Biochemist: The target is a DUF4352 domain-containing protein from an unclassified Arthrobacter, possibly just one domain of it, and the binder is a nanobody.

Target: MTDNGKTVASFVIKSIQVDPKCTNPSAMPSKNGHFVALEVSMQTDAALAESVNPQFGLAGYAWKAIAANGTTFNGDLMSFESIMCLPEAENFPSALGPGEKATGKIILDVPTPTGVLVHKQGFMPTGWEWQYPAK

Starting nanobody: QVQLQESGGGLVQAGGSLRLSCAASGITISKNMMAWYRQTPGKQRERIAIIFSDGTTGYVDSVKGRFTISRDDAKNTMYLQMNSLIPEDTAVYYCNLWAEYYGQEGAFWGRGTQVTVSS

Predicted complex (target, then binder):
Amino acid sequence: MTDNGKTVASFVIKSIQVDPKCTNPSAMPSKNGHFVALEVSMQTDAALAESVNPQFGLAGYAWKAIAANGTTFNGDLMSFESIMCLPEAENFPSALGPGEKATGKIILDVPTPTGVLVHKQGFMPTGWEWQYPAK
Amino acid sequence: QVQLQESGGGLVQAGGSLRLSCAASGITISKNMMAWYRQTPGKQRERIAIIFSDGTTGYVDSVKGRFTISRDDAKNTMYLQMNSLIPEDTAVYYCNLWAEYYGQEGAFWGRGTQVTVSS
Repeated sequence: MTDNGKTVASFVIKSIQVDPKCTNPSAMPSKNGHFVALEVSMQTDAALAESVNPQFGLAGYAWKAIAANGTTFNGDLMSFESIMCLPEAENFPSALGPGEKATGKIILDVPTPTGVLVHKQGFMPTGWEWQYPAK
Repeated sequence: QVQLQESGGGLVQAGGSLRLSCAASGITISKNMMAWYRQTPGKQRERIAIIFSDGTTGYVDSVKGRFTISRDDAKNTMYLQMNSLIPEDTAVYYCNLWAEYYGQEGAFWGRGTQVTVSS
């Protein structure tokens, strides 16, 4: 994964699971209908320290879901219920600083059990897309 | 430069109340997700309250009904009202802001404020 011709972070979505078992004792049911768990492995380059925002994250508001029938969900995929699905130690960190690495899960709260997840931050010319469930 | 500054911590008797503030500069807090975390020595930092961009809130069970998160967008400040405090609430409390900054998602943290609840 690159930004402005330099690699600032690289990550892989290791797995995509629909309606995972929530293991946090305080877990609550999905607000929108279904959970999707992304298992993420990421590492950041030391060069990230040179940017005006020397961190990089994927567990935020930059996610959208498109249903199998092509309908874009206009609501937020990050909900309190999605954050509480797993213990904090299993969640992917909010952001990584320069020269860091992490593995963890991002839980998204979606209205349908199949579709396309899109991640787009402001620096990106186009978003990244993943079908769920994974094929 | 983004700064988050907590204030309002201190020593309080069990059953008492405190109000924590988190003033932000260098970034606007409106329409962003913010949270309060706390940490006791030797333990991982714990998210205890969250406020979403649309103003909805969430709390962990250990503080639900006793703590209230809020924000004042005009003052660019988030609050945590803590009532019915118990010794188990003793911790360093951190504010956290999740926002897009220069086109990238980022997490911003305050330096923390100590809350000590005596029995």

How does it sit?

Structural biologist: All structures and outcomes here are model predictions, not measurements. Numbering runs sequentially along each chain, without an antibody scheme. CDR3 lies along target loops around N53, G60 and F123, hydrogen bonding largely through backbone atoms. The binder's M33, I50, F52 and V60 cover a hydrophobic patch of target M78, F80, I83 and M84, while framework R47 forms a salt bridge with target E88. This design is our reference until a variant improves on it.

Biochemist: What do G103E and E105D do in CDR3?

Structural biologist: Computed binding goes down sharply, and the model cannot place the binder reliably. G103 hydrogen bonds to the backbone of target G122 and F123, and E105 to that of target G60 through A62. A side chain at 103 may disrupt that close approach, but the mutations aren't separated.

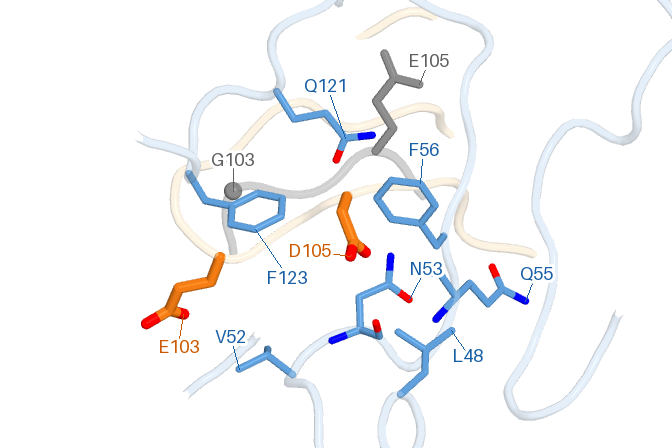
E105D and G103E near target N53, Q121 and F123, with old side chains gray, new ones orange and target residues blue. The close-ups each come from a single predicted structure, whose polar contacts are dashed; the discussion ignores those that don't recur across predictions.

Biochemist: And I50R in CDR2, with Y101A and F108S in CDR3?

Structural biologist: They are predicted to be very harmful, leaving no dependable pose. In the reference, I50 rests on target F80, Y101 on target N53, and F108 grazes the target. Putting charge on a hydrophobic patch while removing aromatic rings could all contribute.

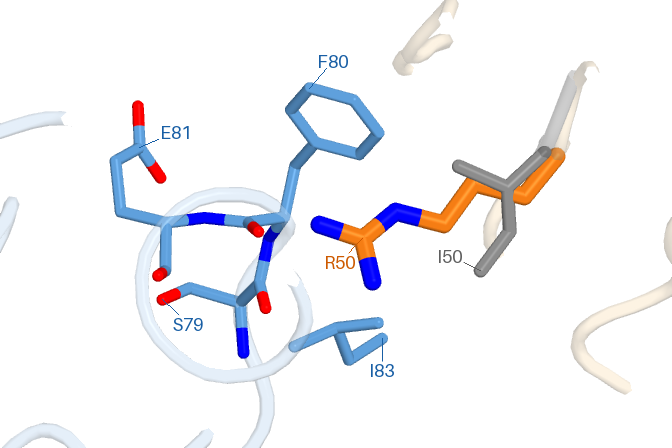
I50R, overlaid on the earlier design's pose, near target S79, F80, E81 and I83.

Biochemist: What about Q104R, E105D and A107S, all in CDR3?

Structural biologist: The modelled interaction gets stronger, and this becomes the reference. R104 keeps glutamine's hydrogen bonds to target N53 and Q55, adding a salt bridge to D3, a hydrogen bond to S51 and packing on F56. D105 trades glutamate's bonds to target G60 through A62 for a backbone bond with G57. S107's hydroxyl reaches target S94. The credit is shared, though E105D is evidently tolerable in this company.

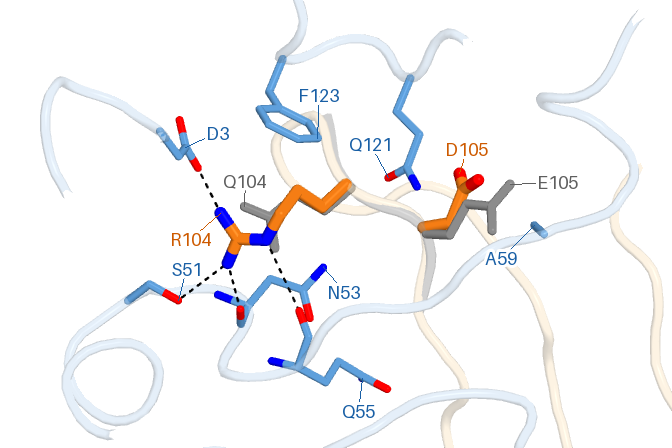
Q104R and E105D with target D3, S51, N53, Q55 and Q121.

Biochemist: How does G58R in CDR2 fare?

Structural biologist: Computed binding goes down. Where glycine only brushes target F80, arginine packs against it and pairs with target E81. However, binder S53 loses target Y61, and D105 loses its bond to target G57. The new salt bridge seems to come at the cost of fit elsewhere.

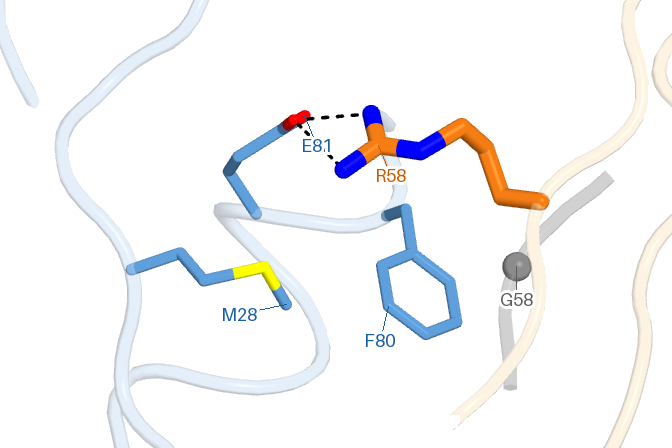
G58R with target M28, F80 and E81.

Biochemist: Take F52Y in CDR2, plus Y101L and D105V in CDR3.

Structural biologist: The modelled interaction gets much weaker. Y52 hydrogen bonds to the target backbone at M78 through F80 but gives up phenylalanine's packing on M78 and I83. L101 keeps its contacts, V105 adds packing, and binder S53 leaves target Y61. A hydroxyl may suit the hydrophobic patch poorly, but no mutation is isolated.

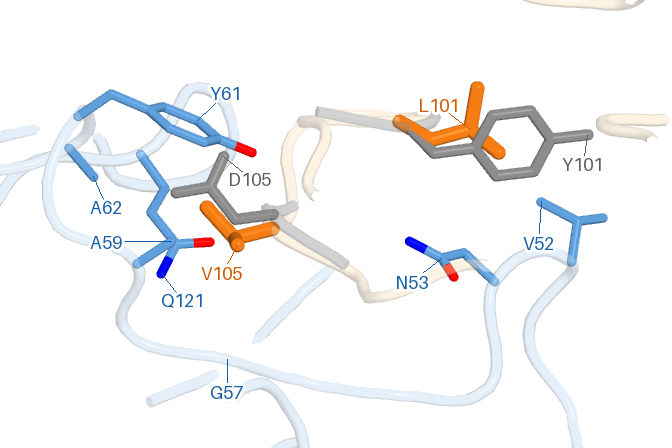
D105V and Y101L with target N53, G57, A59, Y61 and Q121.

Biochemist: And R104K with F108Y, in CDR3?

Structural biologist: That pair is predicted to be harmful. Lysine retains the target D3 salt bridge and F123 packing, but loses arginine's hydrogen bonds and F56 contact. Y108 gains hydrogen bonds to target N53 and Q55. I infer that positive charge alone cannot replace arginine's branched, hydrogen-bonding tip.

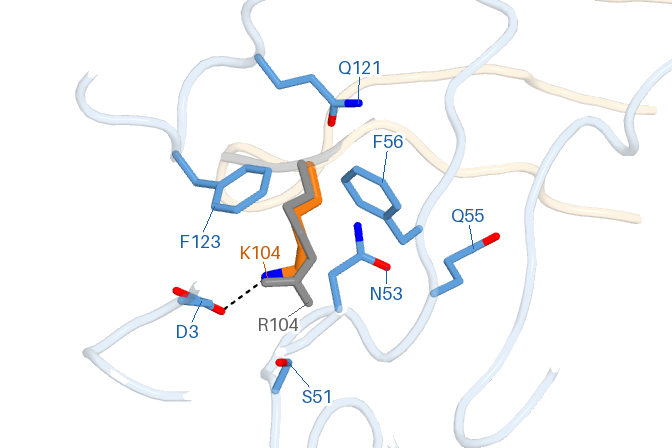
R104K with target D3, S51, N53, Q55 and F123.

Biochemist: What happens with Y101F, Y102N and G106D in the same loop?

Structural biologist: Computed binding goes down steeply, with no trustworthy pose to inspect. The reference tyrosines lie against target N53 and V52, and G106 skims target Q55. Losing glycine's flexibility could distort the loop, though either tyrosine mutation might matter too.

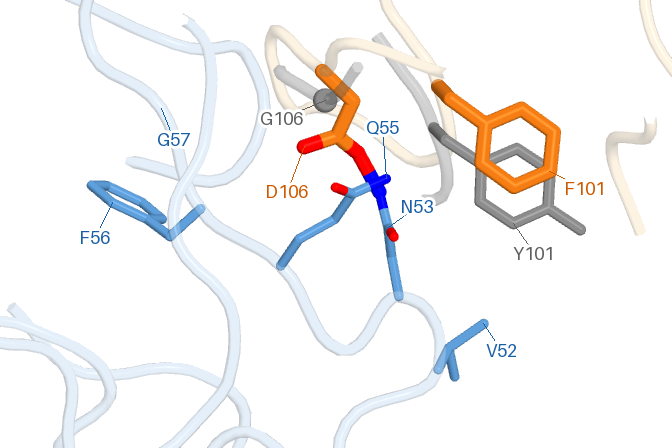
G106D and Y101F near target V52, N53 and Q55.

Biochemist: How about W98F, Y102G and S107E, also in CDR3?

Structural biologist: They are predicted to be harmless, without a gain, so the reference stays. F98 still covers target A59 and S94 and adds G60, while E107 keeps serine's hydrogen bonds. G102 nearly loses target V52, suggesting the ring there is dispensable, at least in this combination.

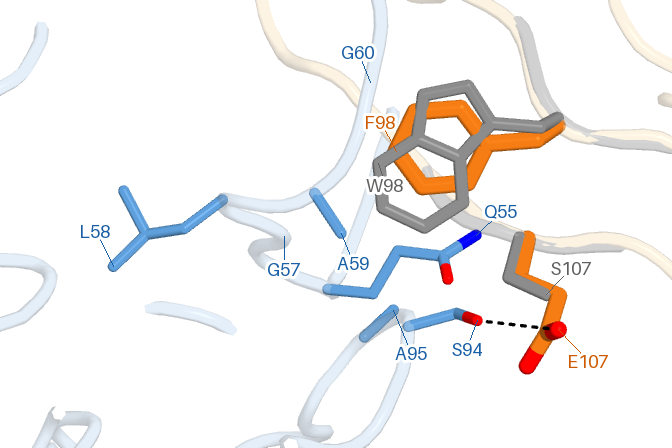
W98F and S107E with target Q55, A59, G60 and S94.

Biochemist: And the CDR3 pair W98S and G106Q?

Structural biologist: The modelled interaction gets far weaker, and the binder's placement becomes uncertain. Serine cannot cover target A59 and S94 as an aromatic ring does, and glutamine adds bulk beside target Q55. Either could be responsible.

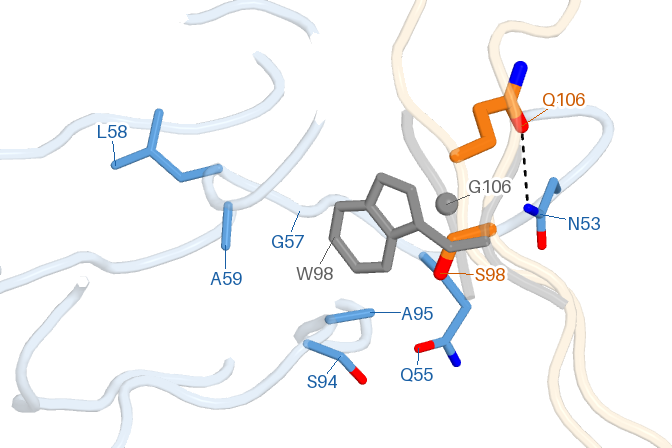
W98S and G106Q near target Q55, A59 and S94.

Biochemist: What does S53D do in CDR2?

Structural biologist: Computed binding holds about level, and the reference is unchanged. Aspartate gives up serine's contacts with target Y61 and sits near the like-charged target D76, while binder D105 loses its bond to target G57. The contacts don't explain why this costs so little.

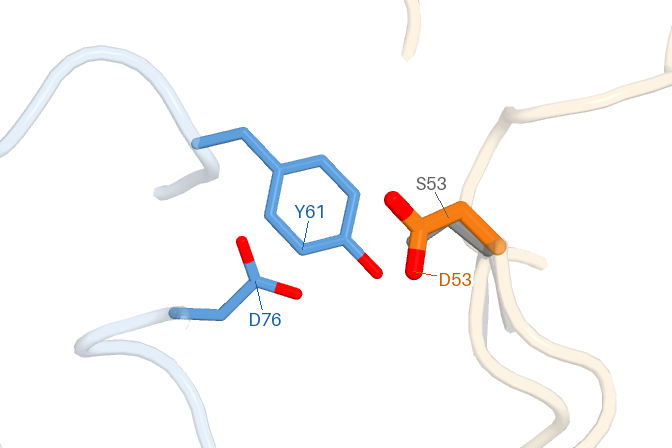
S53D with target Y61 and D76.

Biochemist: And R104I, in CDR3?

Structural biologist: It is predicted to be very harmful. Isoleucine still packs on target F56 and F123 and keeps its main-chain bond to N53, but arginine's salt bridge and side-chain hydrogen bonds vanish. This single mutation suggests the site needs polar reach as well as packing.

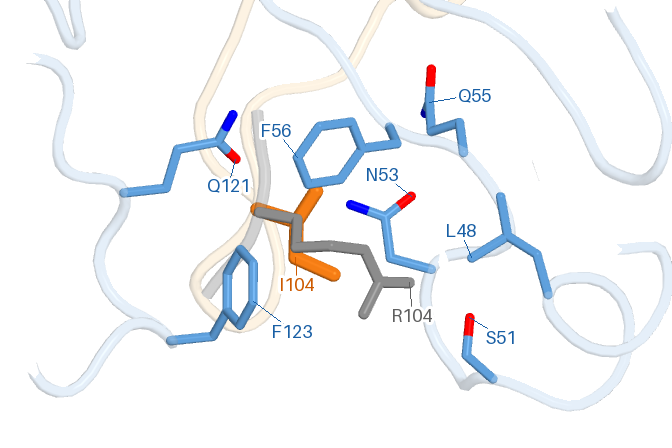
R104I with target S51, N53, Q55, F56 and F123.

Biochemist: What about E100S with R104Y in that loop?

Structural biologist: The modelled interaction gets weaker. Tyrosine hydrogen bonds to target D3 and packs on L48 and F123, but lacks arginine's bonds to S51 and Q55. Position 100 loses its faint touch on target G122, and binder S53 leaves target Y61. Losing arginine's network is again a plausible cause.

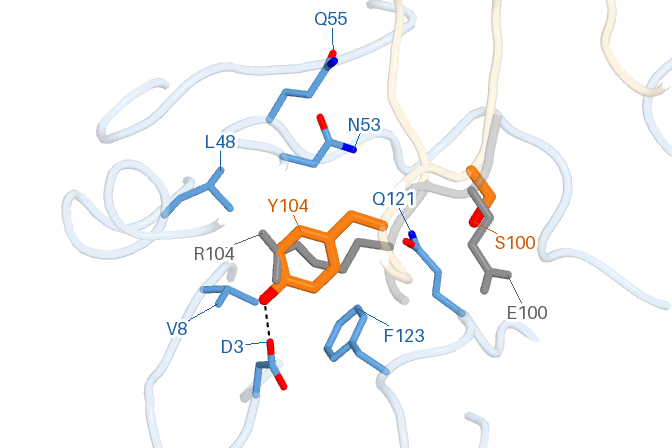
R104Y and E100S with target D3, L48, N53 and F123.

Biochemist: How does I50M in CDR2 come out?

Structural biologist: Computed binding goes up, making this the reference. Isoleucine packs on target F80, whereas methionine reaches I83 as well. Binder D105 also settles against target G57. A longer, flexible nonpolar chain probably fills the hydrophobic patch better.

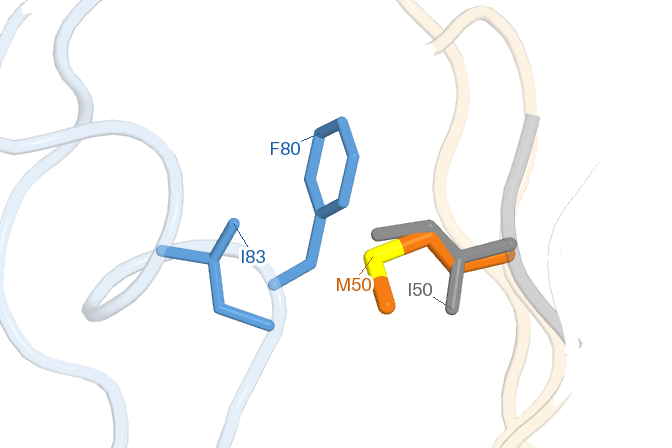
I50M with target F80 and I83.

Biochemist: And T56Q in CDR2 with G106Y in CDR3?

Structural biologist: The modelled interaction gets much weaker. Both positions start with only glancing contacts. Q56 now packs on target F80, and Y106 on target N53 and Q55, but binder M33 and S53 lose target Y61. Despite added contacts, including some at target E88, the extra bulk may shift the binder unfavorably.

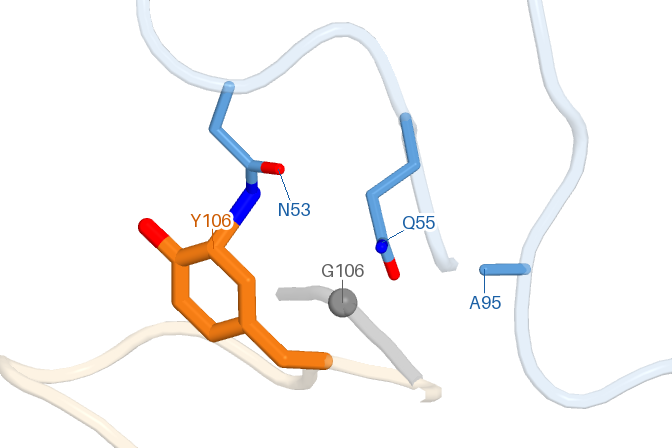
G106Y with target N53, Q55 and A95.

Biochemist: What of M33F in CDR1 and Y59V in CDR2?

Structural biologist: They are predicted to be very helpful and carry forward into the reference. Methionine packs on target Y61, while phenylalanine spans Y61, M78 and I83. Position 59 stays marginal beside target F80, and framework Y37 and R47 gain contacts with target E88. The ring filling the hydrophobic patch is the likelier explanation, though Y59V may contribute.

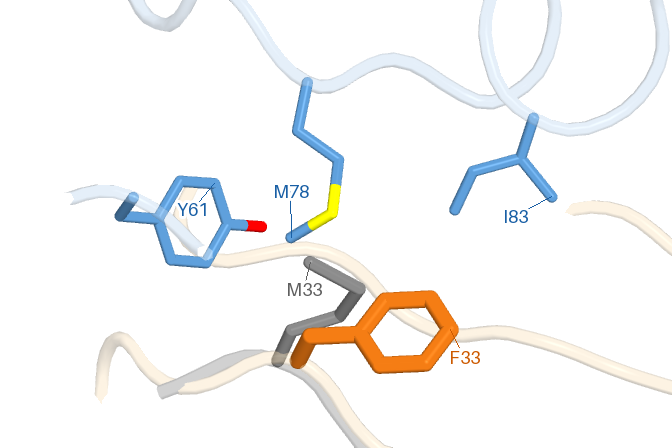
M33F with target Y61, M78 and I83.

Biochemist: And S53E in CDR2 with S107N in CDR3?

Structural biologist: Computed binding goes down a long way. N107 preserves serine's contacts with target Q55 and S94. E53 loses target Y61 and replaces a hydrogen bond to target D76 with a like-charge approach. Binder D54 and D61 also lose target K31 and S26, respectively. Repulsion alone is a doubtful explanation, since S53D is tolerated in an earlier reference, so the wider disruption may matter.

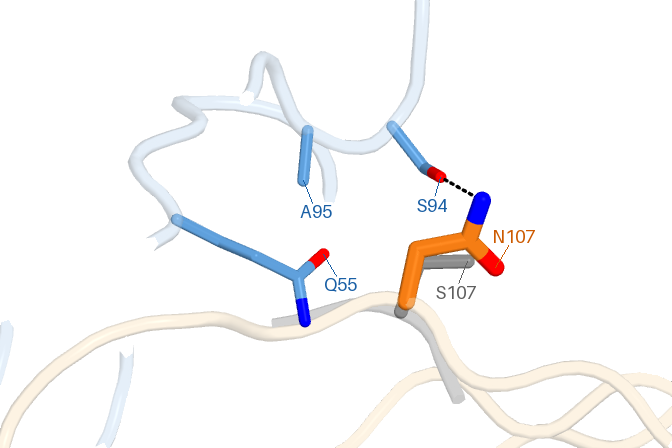
S107N with target Q55, S94 and A95.

Biochemist: What do Y102F and S107Y do in CDR3?

Structural biologist: They are predicted to be very harmful. F102 still packs on target V52, and Y107 keeps serine's contacts while adding target A95. Farther away, binder Y37 lets go of target E88, and R47 loses its packing there. The bulky ring at 107 might tilt the binder, but local contacts don't explain the drop.

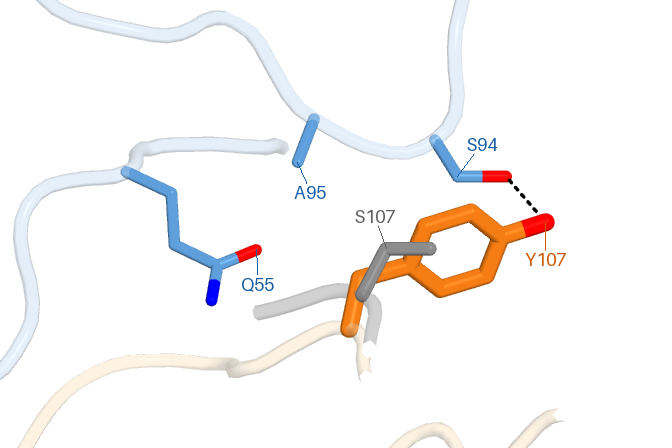
S107Y with target Q55, S94 and A95.

Biochemist: Which design is best overall?

Structural biologist: The one carrying M33F, I50M, Y59V, Q104R, E105D and A107S. Its computed binding is far above the start's, and its interface is modelled with confidence.

Final nanobody: QVQLQESGGGLVQAGGSLRLSCAASGITISKNFMAWYRQTPGKQRERIAMIFSDGTTGVVDSVKGRFTISRDDAKNTMYLQMNSLIPEDTAVYYCNLWAEYYGRDGSFWGRGTQVTVSS

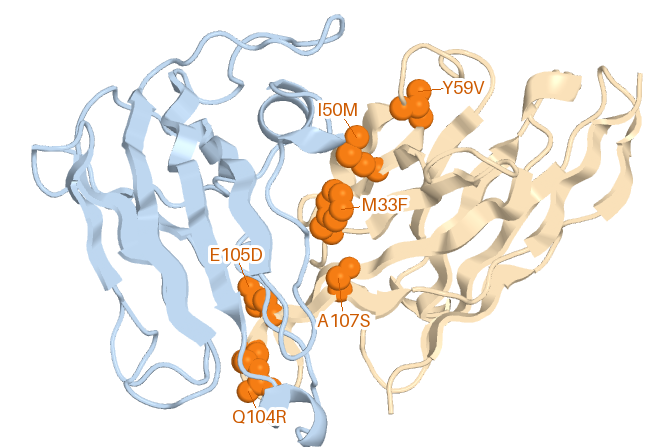
The final complex, with the target pale blue, the binder pale orange and side chains that differ from the start as orange spheres.

Biochemist: So what does this target want from a binder?

Structural biologist: The predictions favor large nonpolar side chains over target M78, F80 and I83, supplied by binder F33, M50 and F52, with F33 also reaching target Y61. Around that patch, binder Y37 and R47 hold target E88, and S53 and D54 meet target D76 and K31.

In CDR3, they favor an aromatic at 98, backbone bonding from G103 and D105, and serine at 107, where glutamate is also tolerated in one combination. Position 104 prefers arginine, apparently for combining hydrogen bonds to target S51, N53 and Q55 with packing on F56 and F123. Its D3 salt bridge is absent from the final model.

The predictions argue against replacing R104 or putting arginine at 58. More tentatively, since these mutations never appear alone, avoid charge at 50, a small residue at 98, a bulky ring at 107, and any side chain on G103 or G106.